# Reading a Carrier Protein's Surface: One Mutation at a Time

How do you hold on to a surface that is greasy in one spot and charged in the next? That is the problem posed by this target, a phosphopantetheine-binding protein from Rummeliibacillus. Proteins of this family carry their cargo on a flexible arm attached to a conserved serine. The binder is a three-helix miniprotein of 90 residues.

Target sequence: MTKQELKTLVQEYLDEDLEEVDWTESLLDLGMDSIRMMAIVDDIRVTGINVNFMEFAEKPSLEGWYNAITLHTN

Starting binder sequence: SLYAEIIRLLRNVKAMLADAKEYQKGLGNAEFARVIKEIQAFYKKFTKQAAALAGSEDEKALRKLLDKMEKTFDKRIMRRIKITLEHNAQ

Co-folded model of the target and the binder:
């Protein structure tokens, strides 16, 4: 999963425009919640990448999520 | 349907239970034991309540159950996860 693919996926769950977002900023501050976070983890798993929800909860930012995805891709 | 949403939430919570166990194993300690117990209790309780509404056309009862599940998840499970993760980050 590329950075652009992740950004596009997360954008589907948020009203805030992510075009200029700081990738280190907490997605919780942008309106992300735990139910949507679980849905995003499930969407990523459907693509064949078995990410861990606790890793997403630990670092709830685009940077943190991308790093977790990369860790589980290879 | 509201019933499908309830079942999807339970499926995602069961997947999260497996994630919590795997995460704890990677830590090499038992700090997630309380989180794991809370997720197990949630899953057991709400699977039973969802089964009681299987095949129901009562949209109000289904909405009340889904709302209760979402509130309980945030108050008991996500709060415990955040506290535990913050403790481990130190």

On the target, Ile35, Met38, Phe53 and Met54 offer nonpolar surface, while Asp42, Asp43, Glu55 and Glu58 bring negative charge and Arg45 a positive one. The starting binder answers with nonpolar side chains from helices 1 and 3, Phe32 from helix 2, and arginines facing the acids. Everything below is computed, structures and outcomes alike: these are predictions resting on a model's own judgement of the interface, not measurements.

Each design changes the baseline, meaning the best binder so far. Try to guess each answer before reading on.

## A20E

Ala20 sits on helix 1 of the binder, where its small side chain just grazes the target's Met54. The mutation puts a longer, negatively charged glutamate there. Does the A20E design gain or lose affinity for the target?

It loses affinity, and by a large margin, according to the prediction. Glu20 finds a hydrogen bond to Asn52, but binder Met16 shifts from Met54 to Met38, Arg11 loses its salt bridge with Asp42, and Arg8 loses the one with Asp43. A likely reason is that a charge sits poorly beside nonpolar Met54. The baseline stays as it was.

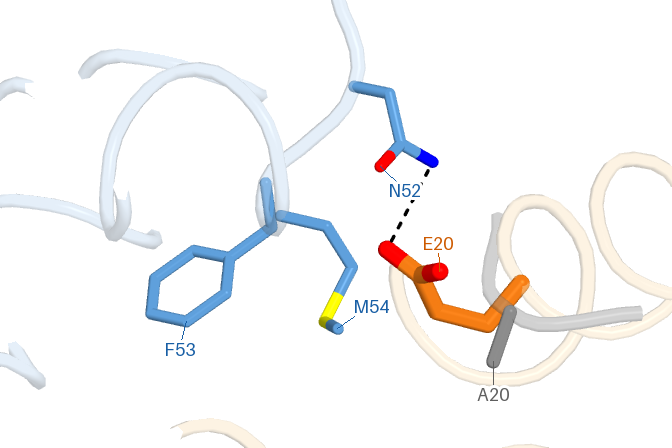
A20E close-up, with the old side chain in gray, the new one in orange and target residues Asn52, Phe53 and Met54 in blue. Each close-up shows one of several predicted models, with close polar atoms joined by dashes; the text follows the consensus of the predictions, so the two can differ.

## F32V

Phe32 is helix 2's contribution to the interface, its ring resting against the target's Met54. Valine is also nonpolar, but smaller and without a ring. Is the effect of F32V on interface affinity enhancing, neutral or detrimental?

Detrimental, the model predicts. Val32 has no lasting contact with the target, and binder Met16 trades Met54 for Met38, while Tyr23 loses its packing on Glu55. Valine is probably too small to replace the ring's contact. The baseline is kept.

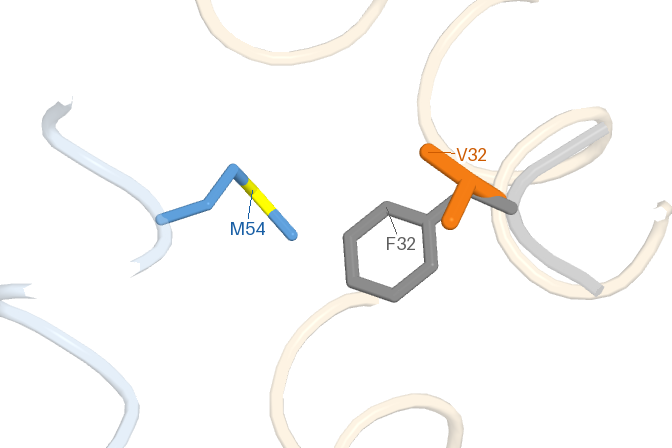
F32V close-up, with target residue Met54.

## A20S

Back to Ala20, beside Met54. Serine is nearly as small as alanine, but adds a polar hydroxyl group. Does the binder bind the target better with A20S?

No, it is predicted to bind much worse. Ser20 still only skims Met54, and the one listed loss is Tyr23's packing on Glu55. Polarity next to a nonpolar methionine may contribute, though the contacts alone don't explain so large a drop. The baseline does not change.

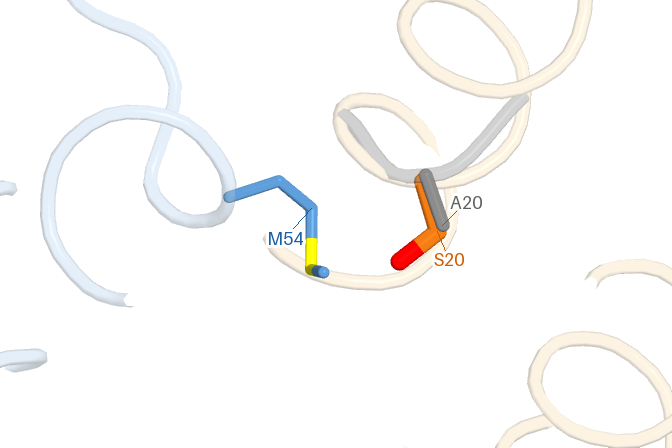
A20S close-up, with target residue Met54.

## M16R

Met16, in the middle of helix 1, packs on the target's Phe53 and Met54. Arginine is long as well, but positively charged, with acidic Asp42 in the neighborhood. Would swapping the baseline for the M16R design improve the predicted binding?

No, the prediction calls it a setback. Arg16 does form a salt bridge with Asp42 and packs on Met38 and Phe53, but it gives up Met54. Arg11 loses its own bridge to Asp42, Arg8 its bridge to Asp43, and Phe73 its packing on Ile35. The new charge pairing perhaps only replaces what the neighboring arginines already supplied. The baseline stands.

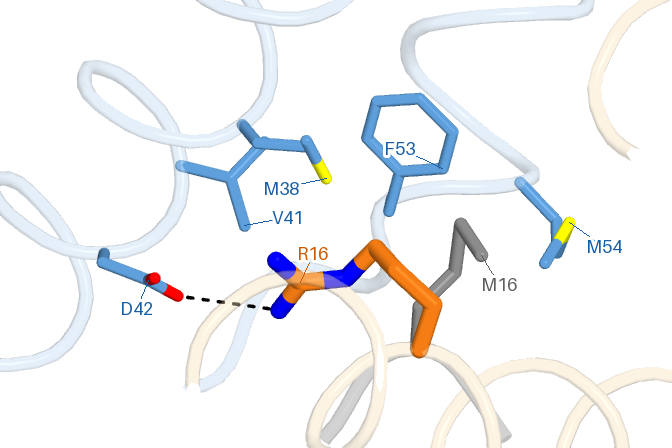
M16R close-up, with target residues Met38, Val41, Asp42, Phe53 and Met54.

## R11M

Arg11, also on helix 1, makes a salt bridge with the target's Asp42. Methionine has similar reach but no charge, so the bridge cannot form. How does the R11M design stack up against the baseline?

Roughly level, by the model's estimate. Met11 has no steady contact with the target, yet little seems to be lost. One plausible reason is that Arg8 still pairs with Asp42, making the second bridge redundant. With no gain, the baseline is retained.

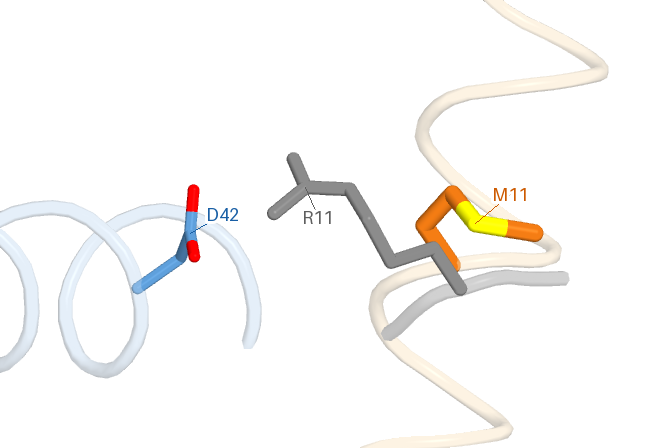
R11M close-up, with target residue Asp42.

## N12T

Next door, Asn12 packs on the target's Met38. Threonine is another polar residue, but shorter and branched close to the backbone. How would you describe the impact of N12T on binding?

Negative, most likely, and strongly so. Thr12 still packs on Met38, so the direct contact survives. Around it, Arg8 loses its bridge to Asp43, Arg11 its bridge to Asp42, and Asp19 its packing on Phe53. The difference in shape may disturb the neighbors, but the contacts don't fully account for the size of the loss. The baseline remains.

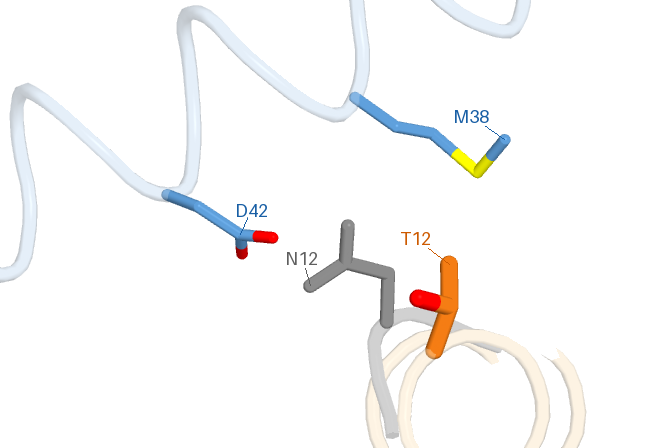
N12T close-up, with target residues Met38 and Asp42.

## F73M

Phe73 lies on helix 3 and packs on the target's Ser34, Ile35 and Met38. Methionine keeps the position nonpolar but swaps a rigid ring for a slimmer, flexible chain. Does the F73M design gain or lose affinity?

It gains affinity, the model predicts. Met73 itself keeps only Met38, but binder Leu9 now packs on both Ile35 and Met38, while Arg11 loses its salt bridge with Asp42. The slimmer side chain may leave room for Leu9 to approach. F73M is carried forward and becomes the new baseline.

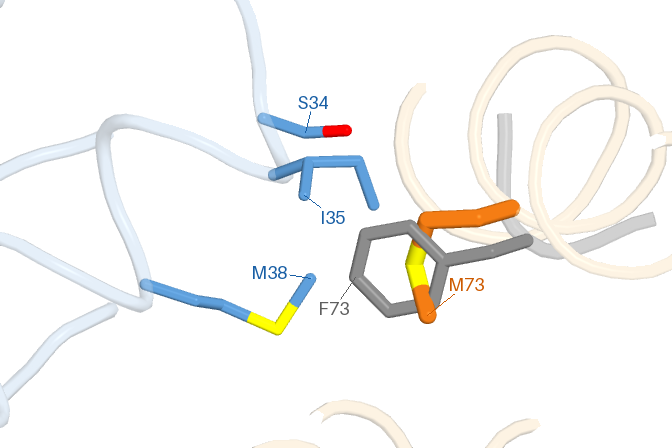
F73M close-up, with target residues Ser34, Ile35 and Met38.

## F32L

With Met73 in place, Phe32 still packs on Met54. Leucine is nonpolar and larger than valine, though it lacks a ring. Is F32L enhancing, neutral or detrimental to interface affinity?

Detrimental, in the model's prediction. Leu32 only brushes Met54, Met16 loses its contact with that same residue, and Leu9 lets go of Met38. As with valine, the smaller side chain probably cannot fill the ring's place. The F73M baseline is kept.

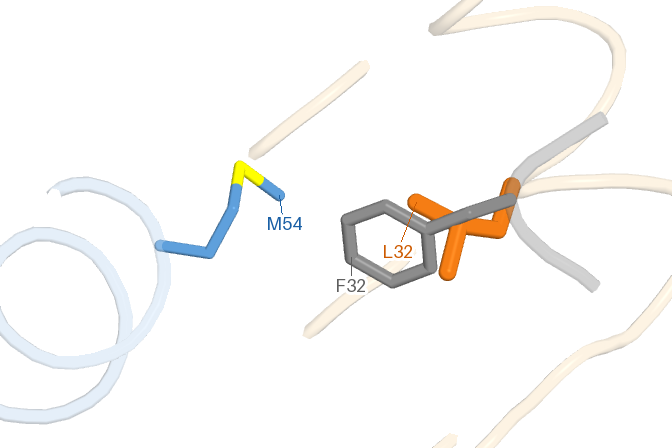
F32L close-up, with target residue Met54.

## M16A

In the F73M baseline, Met16 touches Met38, Phe53 and Met54. Alanine stays nonpolar but cuts the side chain down to a single methyl group. Does the binder bind the target better with M16A?

No, the prediction is much worse binding. Ala16 keeps Met38 and Phe53 but not Met54. Leu9 loses Met38 and Leu85 loses Ala57, while Val13 gains Met38. The side chain of Asp74 gains a hydrogen bond to the backbone of Ser34, but also comes close to Asp33, a like charge. Lost nonpolar contact may be part of the story, but these mixed changes don't settle why the drop is so large. The baseline holds.

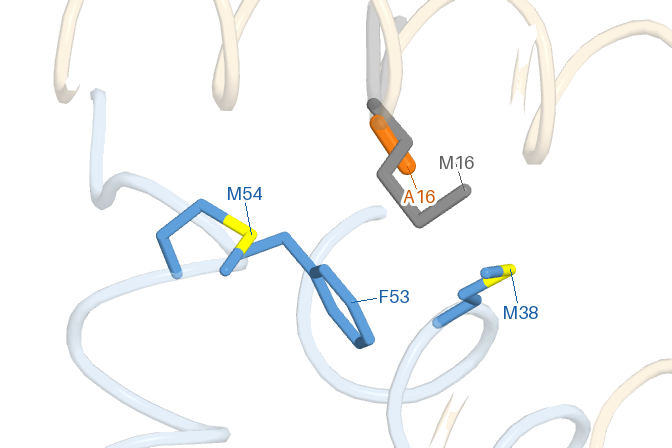
M16A close-up on the F73M baseline, with target residues Met38, Phe53 and Met54.

## F32N

Phe32 again, packed on Met54. Asparagine is both smaller and polar. Would swapping the baseline for the F32N design improve the predicted binding?

No, it is predicted to be a setback. Asn32 makes no steady contact with the target. Met16 loses Met54, Leu9 loses Met38, and Tyr23 loses its packing on Glu55. A small polar group likely has little to offer a nonpolar methionine. The baseline is unchanged.

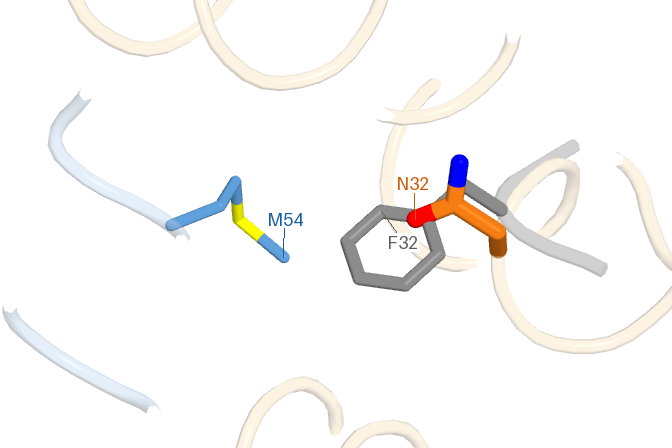
F32N close-up, with target residue Met54.

## M78F

Met78, on helix 3, packs on the target's Ser34 and Phe53. Phenylalanine is also nonpolar, but brings a broad aromatic ring. How does the M78F design compare with the baseline?

Ahead of it, by the model's prediction. Phe78 packs on Leu28, Ser34, Met37, Phe53 and Ala57. Met73 picks up Ile35, and the side chain of Asp74 hydrogen-bonds to the backbone of Ser34, while Leu9 loses Met38. The larger ring probably covers more nonpolar surface. M78F is carried forward, so the baseline is now F73M/M78F.

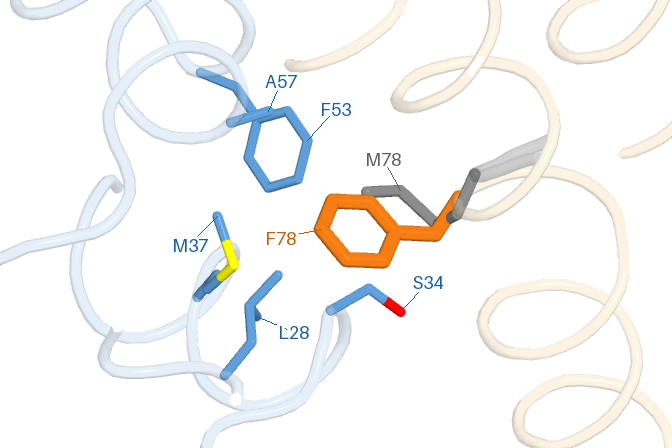
M78F close-up, with target residues Leu28, Ser34, Met37, Phe53 and Ala57.

## M16G

In this baseline, Met16 still packs on Met38, Phe53 and Met54. Glycine removes the side chain altogether. How would you describe the impact of M16G on binding?

Negative, most likely. Gly16 barely meets Met54 and loses the other two contacts. With no side chain, it presumably leaves nonpolar surface uncovered. The baseline stays F73M/M78F.

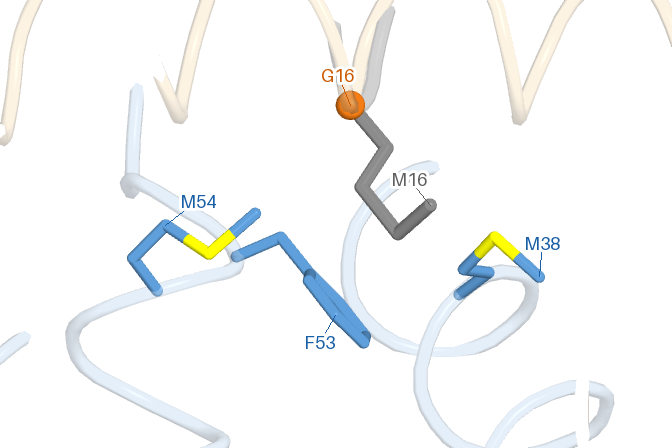
M16G close-up, with target residues Met38, Phe53 and Met54.

## M16A on the F73M/M78F baseline

Alanine returns at position 16, now with Phe78 nearby on helix 3. Once more it replaces a methionine that touches Met38, Phe53 and Met54. Does this design gain or lose affinity?

Neither: predicted affinity is about the same. Ala16 packs only on Phe53. Perhaps that small nonpolar contact is enough once Phe78 covers more of the surface, but the contacts don't prove it. The same mutation fared far worse on the earlier baseline, so context matters. The baseline is not replaced.

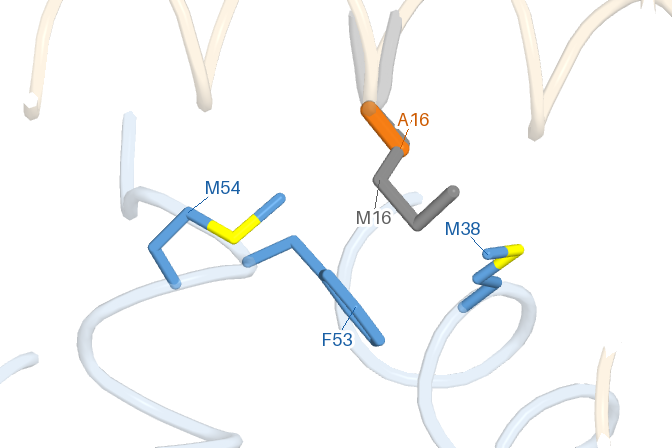
M16A close-up on the F73M/M78F baseline, with target residues Met38, Phe53 and Met54.

## R34K

Arg34, on helix 2, has no steady contact with the target. Lysine preserves its positive charge. Is R34K enhancing, neutral or detrimental?

Neutral, according to the prediction. Lys34 doesn't make contact either, and a like-for-like charge away from the interface gives little reason to expect a change. The baseline stays.

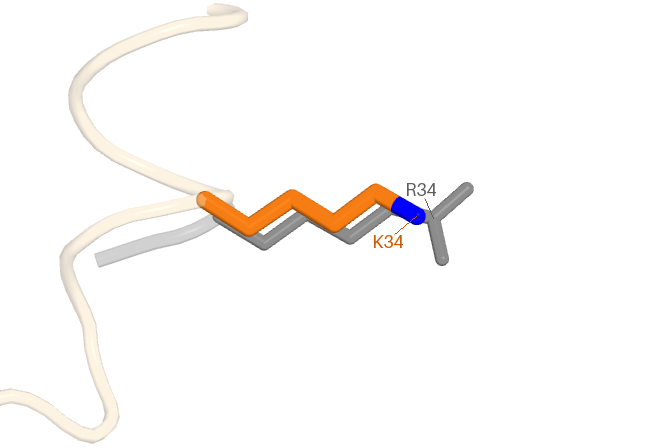
R34K close-up, with no target residue near enough to be drawn.

## R11K

Arg11 now only grazes Asp42. Lysine carries the same positive charge on a different end group. Does the binder bind better with R11K?

No, about the same, the model predicts. Lys11 has no steady contact with the target. Since the arginine was hardly engaged, there was probably little to lose. The baseline is retained.

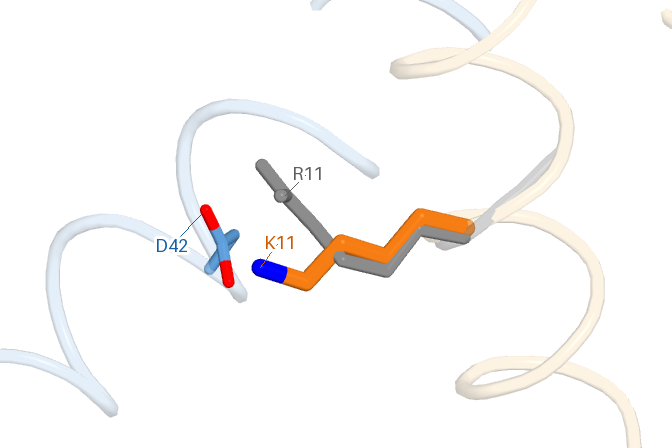
R11K close-up, with target residue Asp42.

## E86D

Glu86, near the end of helix 3, does not touch the target. Aspartate keeps the negative charge on a shorter side chain. Would swapping the baseline for the E86D design improve the predicted binding?

No, it is predicted to be a lateral change. Asp86 stays clear of the target, although the side chain of nearby Lys82 gains a hydrogen bond to the backbone of Ala57. That extra bond apparently adds little. The baseline stands.

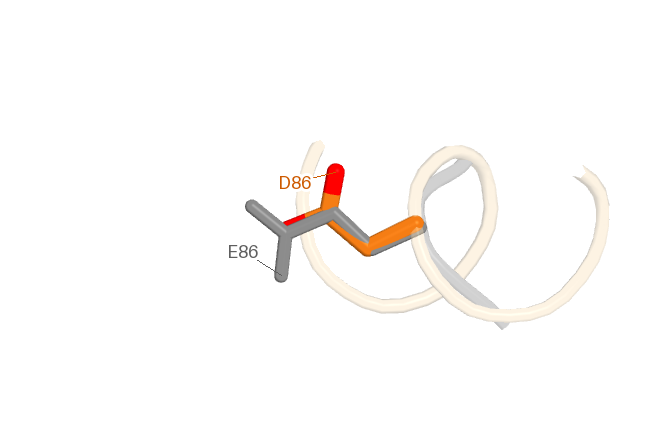
E86D close-up, with no target residue near enough to be drawn.

## M16F

Met16 packs on Met38, Phe53 and Met54. Phenylalanine is nonpolar too, but bulkier and more rigid. How does the M16F design stack up against the baseline?

Behind it, in the model's prediction. Phe16 keeps Met38 and Phe53 but loses Met54. Asp19 loses its backbone hydrogen bond to Asn52, Ala20 its packing on Met54, and Tyr23 its packing on Glu55. Asn12 gains Asp42 and Leu85 gains Met54. The rigid ring may crowd its neighbors on helix 1. The baseline remains F73M/M78F.

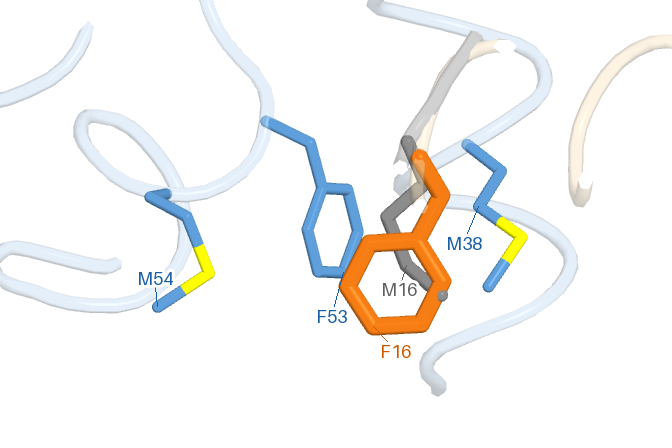
M16F close-up, with target residues Met38, Phe53 and Met54.

## The best design

The overall best is F73M/M78F, predicted to bind far better than the starting binder, with a confidently modelled interface.

Best binder sequence: SLYAEIIRLLRNVKAMLADAKEYQKGLGNAEFARVIKEIQAFYKKFTKQAAALAGSEDEKALRKLLDKMEKTMDKRIFRRIKITLEHNAQ

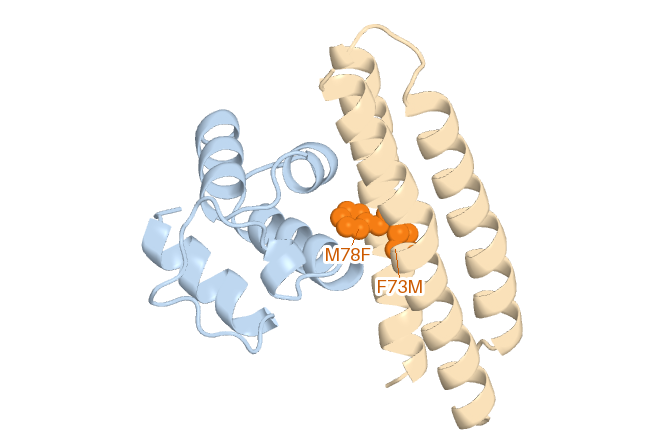
The whole complex, with the target in pale blue, the binder in pale orange and the side chains that differ from the start, at positions 73 and 78, as orange spheres.

## What this target wants from a binder

The predictions favor a nonpolar core fitted with care. On helix 3, they prefer Phe at position 78, spread over Leu28, Met37, Phe53 and Ala57, and Met rather than Phe at 73, against Ile35 and Met38. On helix 2, position 32 wants its aromatic ring against Met54: valine, leucine and asparagine all fare worse.

Helix 1 calls for more restraint. Position 20 favors small, nonpolar alanine, and both polar replacements are predicted to be far worse. Position 16 favors methionine. Arginine, glycine and phenylalanine all rank behind it, while alanine is tolerated only on the later baseline. Asn12 is best left alone, since even threonine is costly, for reasons the contacts leave unclear.

Charge matters less than the acidic surface suggests. Position 11 tolerates losing its salt bridge, and a new one from position 16 doesn't pay. Asp19, which pairs with Arg45 and bonds to the Asn52–Phe53 stretch, and Tyr23, which reaches Met54, Glu55 and Glu58, look like useful anchors, but neither was varied, so their value remains an inference.

What should you avoid? Polar groups facing Met54, shrinking the ring at position 32, and bulk at position 16. Conservative swaps away from the interface, as at 34 and 86, are predicted to change little.